The starting design is a 76-residue minibinder that lays its first helix and a four-stranded sheet against a bacterial HicB-like antitoxin domain-containing protein.

Target sequence: MKYTVVIQWSEEDRCFVVFLPEFEDVMQPVTHGDSYEEAIYNAREVLELLIDSCQAEGKPLPTTKKLERLFQPA

Starting binder: SSVMERAVKSFIEFIKRFKGYKNVEPKDFDVEMVEYQDKKGKYYALIMRRKGTNEIFTVFYRNNKVAGVQSRLANQ

Co-folded model of the target and the binder:
């Protein structure tokens, strides 16, 4: 897997929230955890399933992006 | 089914964190569920159509957790 995972503390949700910025058609945050370790584990589970679903549907995988392009408007 | 009910509940808990969805309930959606199999076992895709709107959500569900939600509008 070569996609970016962003983990950020959310004061509103009182947990770590996870973003997968290259997956533009997925609601963000995609998951969360009560620790960095849990957030990373959940992030990997989501990522693997999203990749599997693209392949099962014959959809192209999202193009990977460098850091400076992940948070800019298209 | 019991899986569908748990998945719908999990989706509602997920989406309530988003603005505009704080008060949604399971009754606000028409639901179809499809079962898939991959190398890790079973997962489910729920097609959640919000009644009275063009909003459609594809909810991926595995191991009693939502594993991603795609959102689109009908006819897009």
């Amino acid at each position: 897997m070569k996609y970016t995972v962003v983990i950020q503390w959310s004061e509103e949700d009182r947990c770590f929230v996870v973003f997968l910025p290259e997956f533009e058609d997925v609601m963000q945050p995609v998951t969360h955890g009560d620790s960095y370790e849990e957030a990373i584990y959940n992030a990997r589970e989501v990522l693997e399933l999203l990749i599997d679903s693209c392949q099962a549907e014959g959809k192209p995988l999202p193009t990977t992006k460098k850091l400076e392009r992940l948070f800019q408007p298209a | 089914s019991s899986v569908m009910e748990r998945a719908v509940k999990s989706f509602i808990e997920f989406i309530k964190r988003f603005k505009g969805y704080k008060n949604v309930e399971p009754k606000d959606f028409d639901v179809e569920m499809v079962e898939y199999q991959d190398k890790k076992g079973k997962y489910y895709a729920l097609i959640m159509r919000r009644k009275g709107t063009n909003e459609i959500f594809t909810v991926f569900y595995r191991n009693n957790k939502v594993a991603g939600v795609q959102s689109r509008l009908a006819n897009q």

All structures and outcomes described here are predicted by computation, and none has been checked by experiment.

The binder's fourth strand pairs with a target loop, V69 and S71 making backbone hydrogen bonds to target M27 and D25. Binder F14, I15, F18 and F57 gather around that same methionine. Binder Y43, F60 and A67 rest on the target helix that carries V46, L49 and L50, while binder K40 forms salt bridges with target E45 and E48. All mutations are in the binder, and the starting design is the initial running best.

The first candidate is F14W+R62N+S71V. F14, in the helix, contacts target M27 and V30, R62 on the third strand lies against target L49, and S71 pairs with the target loop. Predicted affinity falls sharply, and no reliable binding pose emerges. Tryptophan may be too bulky here, but its effect cannot be separated from the others.

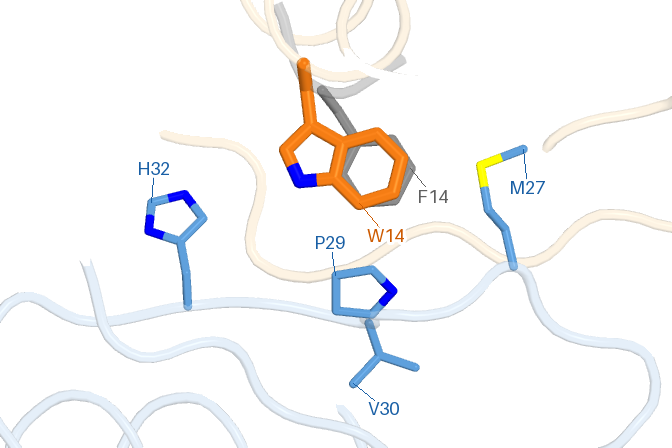
F14W, with the old side chain in gray, the new one in orange, and target M27, P29, V30 and H32 in blue. In every panel, a dashed line is a polar contact in that particular model; a bond that most other predictions lack is treated as absent in the text.

R17S+G68W+Q70N alters a helix arginine salt-bridged to target D13, a fourth-strand glycine grazing target V46, and a glutamine hydrogen-bonded to target D25. The candidate ranks far lower and cannot be placed with confidence. Losing the charge pair and crowding the strand with a large ring are both plausible causes.

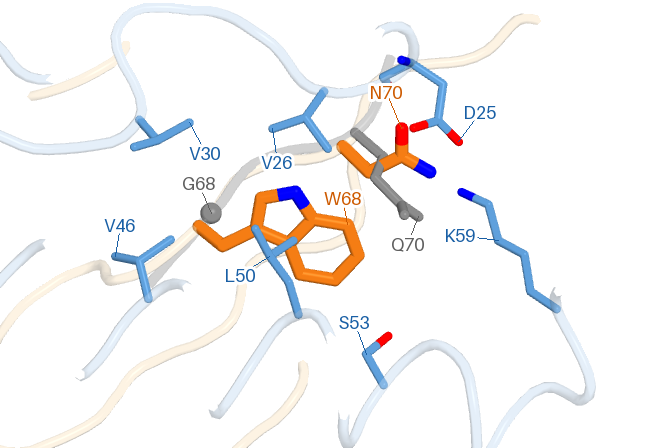
G68W and Q70N among target D25, V26, V30, V46 and L50.

In F18L+K65S+Q70L, the original F18 covers target M27, Q28 and P29, while K65 and Q70 hydrogen-bond to target N42 and D25. Predicted affinity falls steeply. The pose is uncertain, so the cost cannot be divided between the lost ring and the lost polar groups.

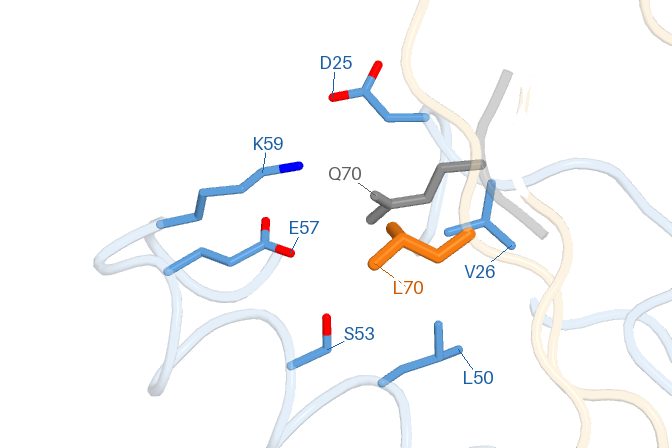
Q70L near target D25, V26, L50 and S53.

A67K+V69I+S71L changes the fourth strand, where A67 touches target V46 and the other two residues pair with the target loop. It ranks far below the running best, with no dependable geometry. Three larger side chains may keep the strand from approaching closely enough to pair.

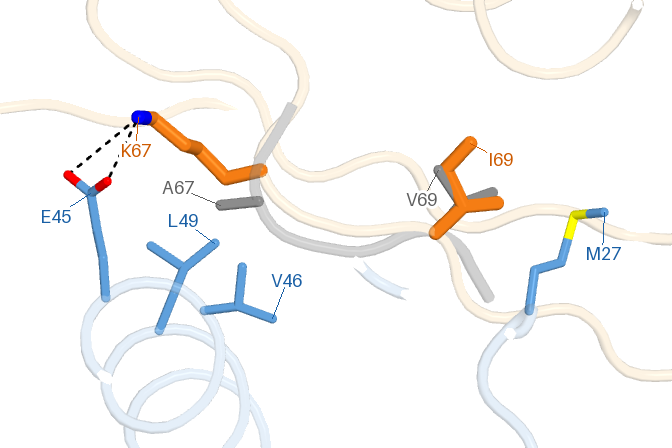
A67K and V69I beside target M27, E45, V46 and L49.

S10E replaces a helix serine that has no lasting contact with the target. Predicted affinity is essentially unchanged. The glutamate finds no partner either, which probably explains the indifference, and the mutation is not kept.

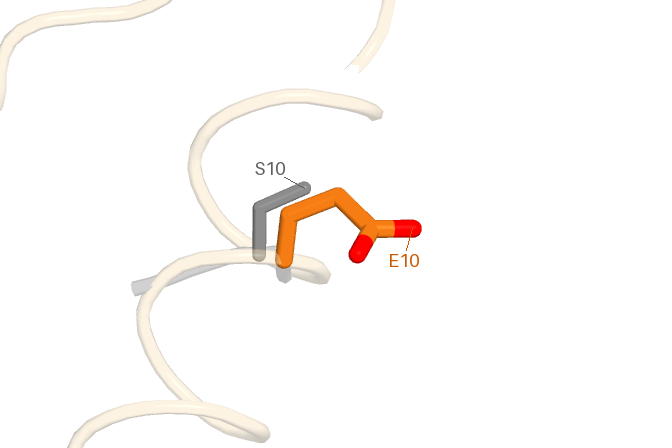
S10E, with no target residue close enough to be drawn.

F14Y+L46F+V69F enlarges two residues that touch target M27, along with L46, a second-strand residue outside the interface. This candidate ranks far lower, and its placement is unresolved. The space around the methionine may not accept both an added hydroxyl and a new ring.

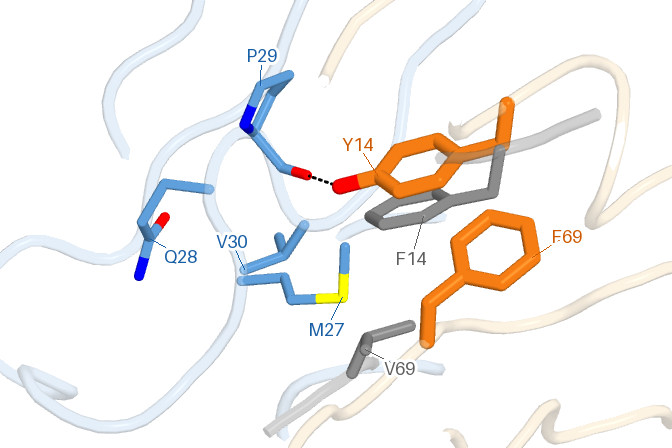
F14Y and V69F with target M27, Q28, P29 and V30.

F14M+R62K+N63D changes the residues resting on target M27, V30 and L49, plus a loop asparagine that brushes target E45. Predicted affinity falls a long way, leaving no trustworthy pose. Methionine lacks the flat face of phenylalanine, and aspartate could be repelled by the target glutamate.

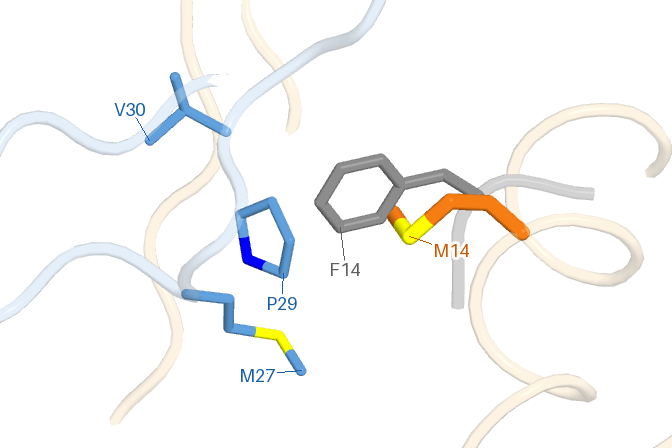
F14M, laid onto the earlier design's pose, with target M27, P29 and V30.

F14R+Y36R+V69M again alters two neighbours of target M27, together with Y36, which sits on the first strand without a steady partner. The candidate ranks lower. Its contacts cannot be assigned, though placing a charge against the nonpolar target M27 and V30 is a likely penalty.

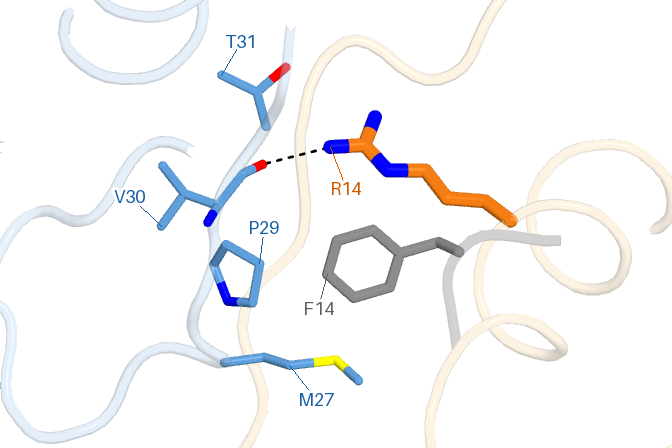
F14R near target M27, P29, V30 and T31.

S71D acts on the serine that pairs with the backbone of target D25 and leans on target M27. Predicted affinity rises sharply, and this becomes the running best. The aspartate keeps the backbone bond but leaves the methionine. In the helix, F18 moves from target M27 and Q28 onto target D13 and C15, and R17 trades its salt bridge for a hydrogen bond to the backbone of target D13. The gain belongs to this single mutation, yet the aspartate's own contacts do not explain it. A better seating of the helix may be responsible.

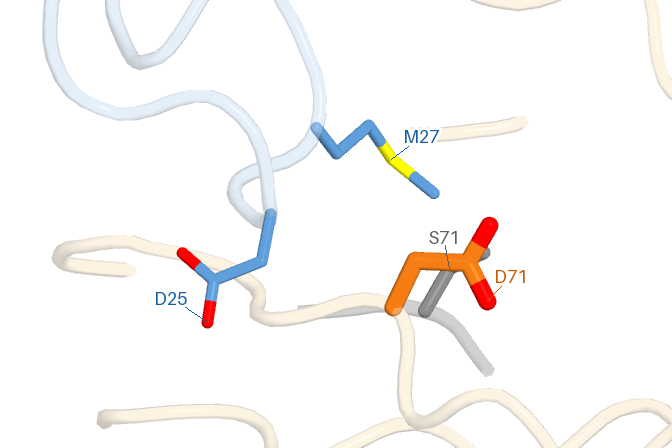
S71D beside target D25 and M27.

With D71 carried forward, F14W+I15L+Q70F changes two helix residues on target M27 and a glutamine that now only skims target D25, V26, L50 and their neighbours. It ranks far lower, without a credible pose. Both candidates containing W14 fare badly, which casts suspicion on the larger ring without isolating it.

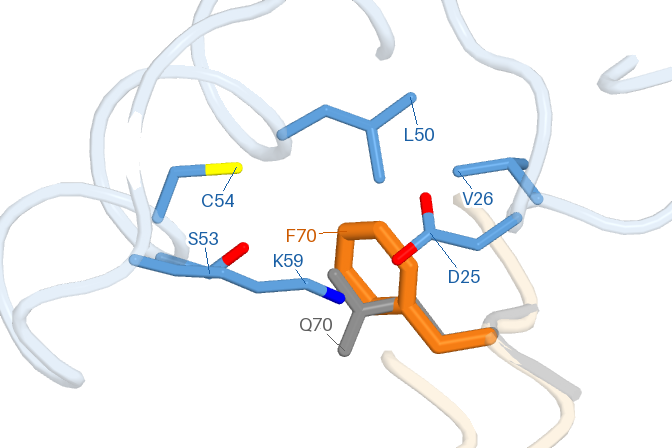
Q70F among target D25, V26, L50, S53 and C54.

F57S+N63D+A67I replaces a third-strand phenylalanine lying on target M27 and two residues in light contact with the target helix, at E45, V46 and L49. A large fall in predicted affinity follows, and the binding mode is unclear. Serine gives up nonpolar surface, while branched isoleucine may need more room than the alanine site offers.

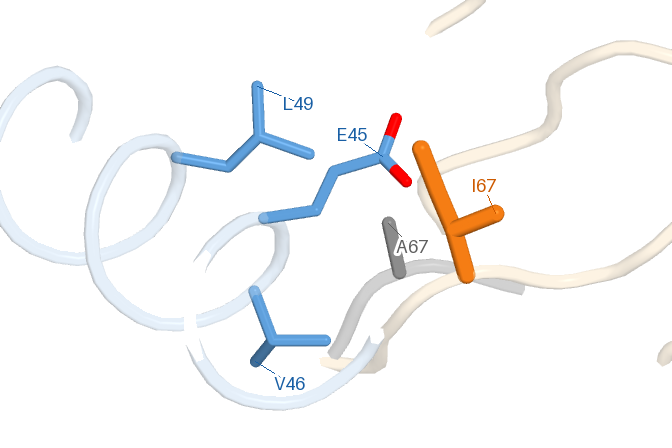
A67I next to target E45, V46 and L49.

In R17L+K19R+F60T, the original R17 bonds to the backbone of target D13, the loop residue K19 touches target M27 and bonds to the backbone of target Q28, and F60 covers target L49, L50 and S53. The candidate ranks far lower, with no settled arrangement. Leucine cannot replace arginine's side-chain hydrogen bond, and threonine probably covers the two target leucines poorly.

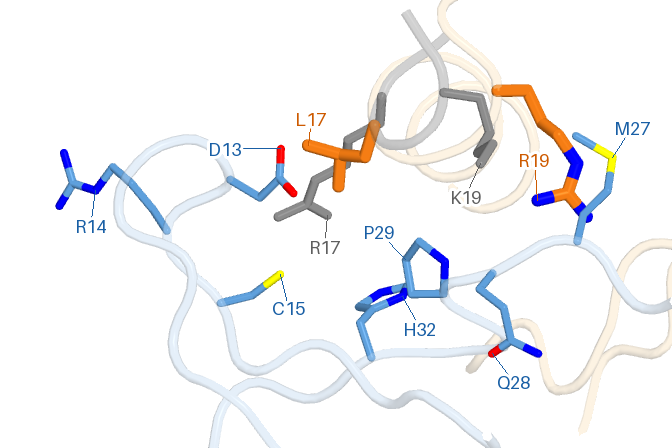
K19R and R17L with target D13, C15, M27, Q28 and H32.

V34K+Y36R+Q37V changes three first-strand residues, none in steady contact with the target. Predicted affinity rises, and all three join D71 in the running best. R36 forms a salt bridge with target E57, hydrogen-bonds to target S53 and lies against target A56. K34 has no partner here and V37 just reaches target D52, against which binder D38 and Y43 now settle. Arginine's length and charge suit this acidic end of the target helix, making it the likeliest contributor. Its earlier appearance in a lower-ranking candidate may reflect the accompanying F14R and V69M.

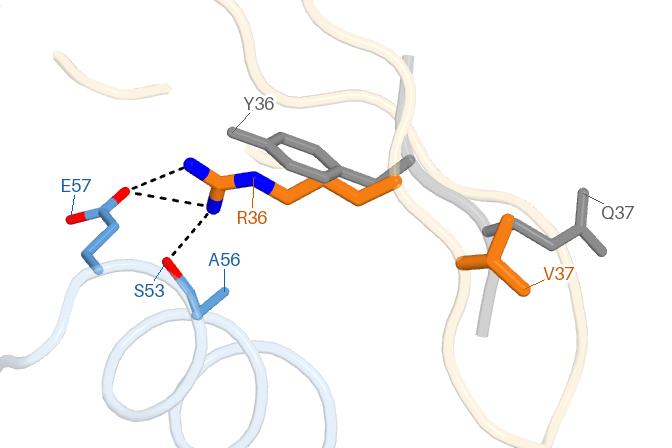
Y36R and Q37V with target S53, A56 and E57.

F60M+G68E+D71P alters the ring on target L50 and S53, the glycine close to target V30 and V46, and the aspartate paired with target D25. It ranks far lower and yields no firm pose. Proline lacks the amide hydrogen used in strand pairing, and glutamate brings charge to a nonpolar spot, so either could disturb the interface.

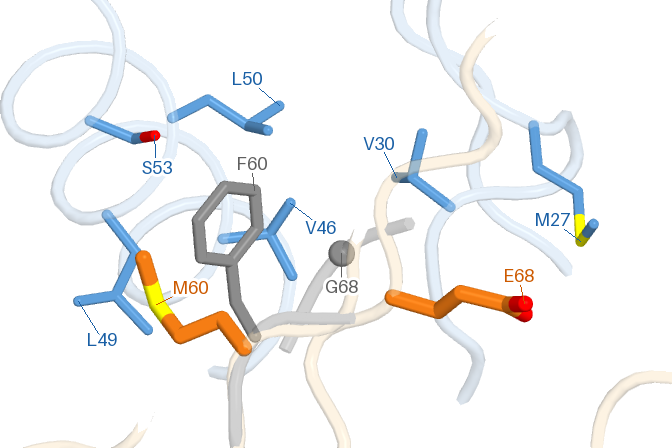
F60M and G68E, laid onto the earlier design's pose, with target V30, V46, L49, L50 and S53.

K19T+Y43L+A67L replaces the lysine bonded to target Q28, a second-strand tyrosine that contacts target L49 and hydrogen-bonds to target D52, and the alanine near target V46 and L49. Predicted affinity falls heavily. T19 still touches target M27 and L43 still touches target L49, but both hydrogen bonds disappear. L67 gains contact with target E45 and L49, while F14 leaves target M27, D38 leaves target D52 and R36 loses its salt bridge. The added bulk may displace the binder, and it apparently does not repay the lost polar bonds.

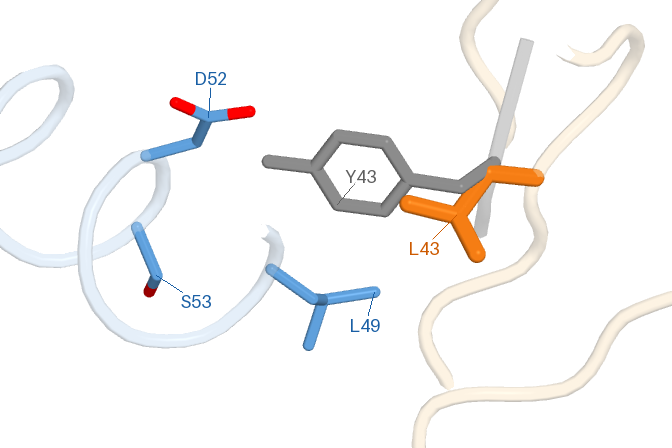
Y43L beside target L49, D52 and S53.

R36Y+F60S+D71T changes the arginine bridged to target E57, the ring on target L50 and S53, and the aspartate paired with target D25. The result ranks far below the running best. No pose is secure enough to interpret, but the candidate gives up two residues associated with earlier gains as well as a broad nonpolar contact.

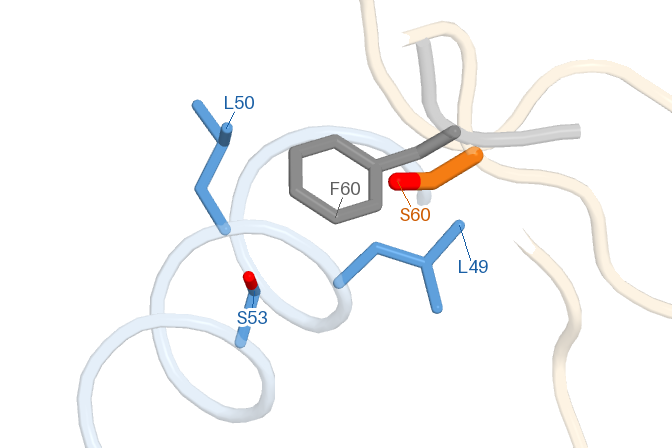
F60S, laid onto the earlier design's pose, with target L49, L50 and S53.

In F18I+K19S+K65R, the outgoing phenylalanine spans target D13, C15, V17, P29 and H32, and the lysines hydrogen-bond to target Q28 and N42. Predicted affinity drops steeply, and the new contacts are uncertain. Isoleucine probably cannot cover so wide a patch, and serine may be too short to reach the target backbone.

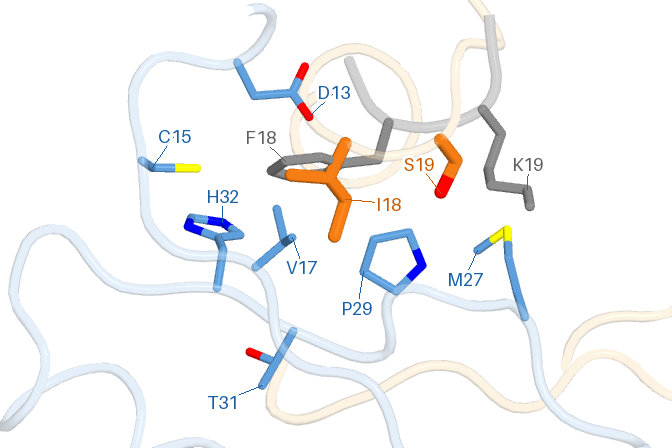
F18I and K19S among target D13, C15, V17, M27, P29 and H32.

F18E+D38H+F60L replaces that same helix ring, a first-strand aspartate close to the like charge of target D52, and the ring on target L50 and S53. It ranks far lower. E18 retains only target P29, F14 loses target V30, and R17 loses its bond to target D13. On the other side, H38 contacts target L49 and D52, L60 covers target L49, L50 and S53, and R62 gains a salt bridge with target E45. The losses cluster on the binder helix, pointing to F18E as the probable cause.

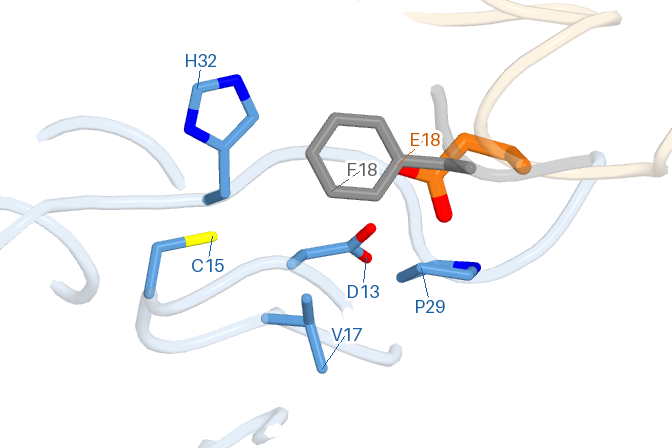
F18E with target D13, C15, V17, P29 and H32.

A45K+L46F+Q70L changes two second-strand residues without steady target contacts and the glutamine that skims target D25, V26, S53, E57 and K59. Predicted affinity rises, and the mutations are kept. K45 hydrogen-bonds to target S53 and forms a salt bridge with target E57, despite the nearby positive charge of target K59. L70 nestles against target F23, E24, V30 and L50, while F46 stays out of the interface. F14, I15 and K19 all leave target M27, with F14 gaining target T31 and H32. Charge pairing and a better match to a largely nonpolar pocket may both help. Q70L and L46F each appeared earlier in candidates that ranked far lower, so any benefit seems to depend on the residues around them.

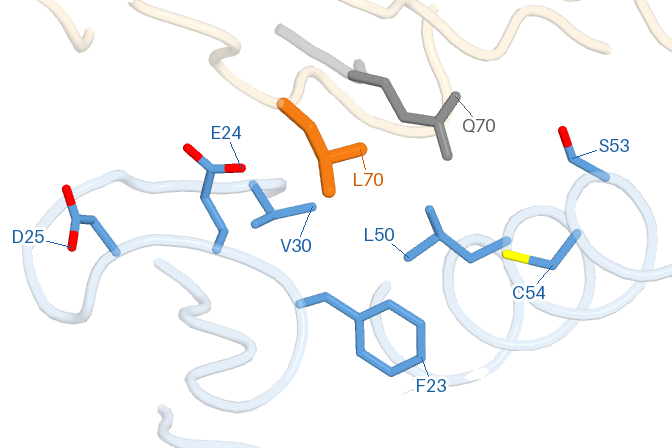
Q70L among target F23, E24, V30 and L50.

The best design overall is this one, carrying V34K+Y36R+Q37V+A45K+L46F+Q70L+S71D. It ranks far higher than the start, and its interface is predicted with confidence.

Final binder: SSVMERAVKSFIEFIKRFKGYKNVEPKDFDVEMKERVDKKGKYYKFIMRRKGTNEIFTVFYRNNKVAGVLDRLANQ

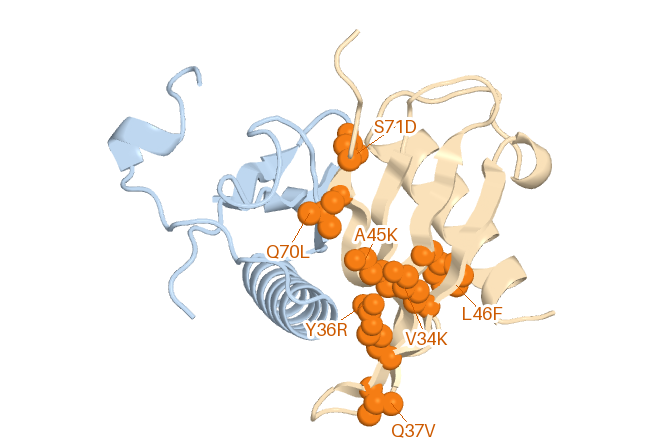
The whole final complex, with the target in pale blue, the binder in pale orange and the side chains that differ from the start as orange spheres.

Against this target, the predictions favor a binder that combines backbone pairing with well-fitted nonpolar side chains. In the final model, the fourth strand makes backbone hydrogen bonds from A67, V69 and D71 to target T31, V30 and E24, a shift from its starting alignment. Aspartate at binder position 71 is the only improvement isolated by a single mutation, and leucine at 70 suits the pocket by target F23 and L50. Phenylalanine is favored at binder position 14 against target V30 to H32, at 18 against target C15 and V17, and at 60 against target L49 and L50.

Around this core, the predictions favor long positive side chains facing the acidic target helix: K34, R36 and K45 toward target E57, and K40 toward target E45 and E48. They also favor keeping the hydrogen bonds from binder R17, K19 and Y43 to target D13, Q28 and D52. They disfavor replacing the three phenylalanines, enlarging binder A67, G68 or V69, and putting proline in the pairing strand, although each of these cautions rests on mutations made in combination.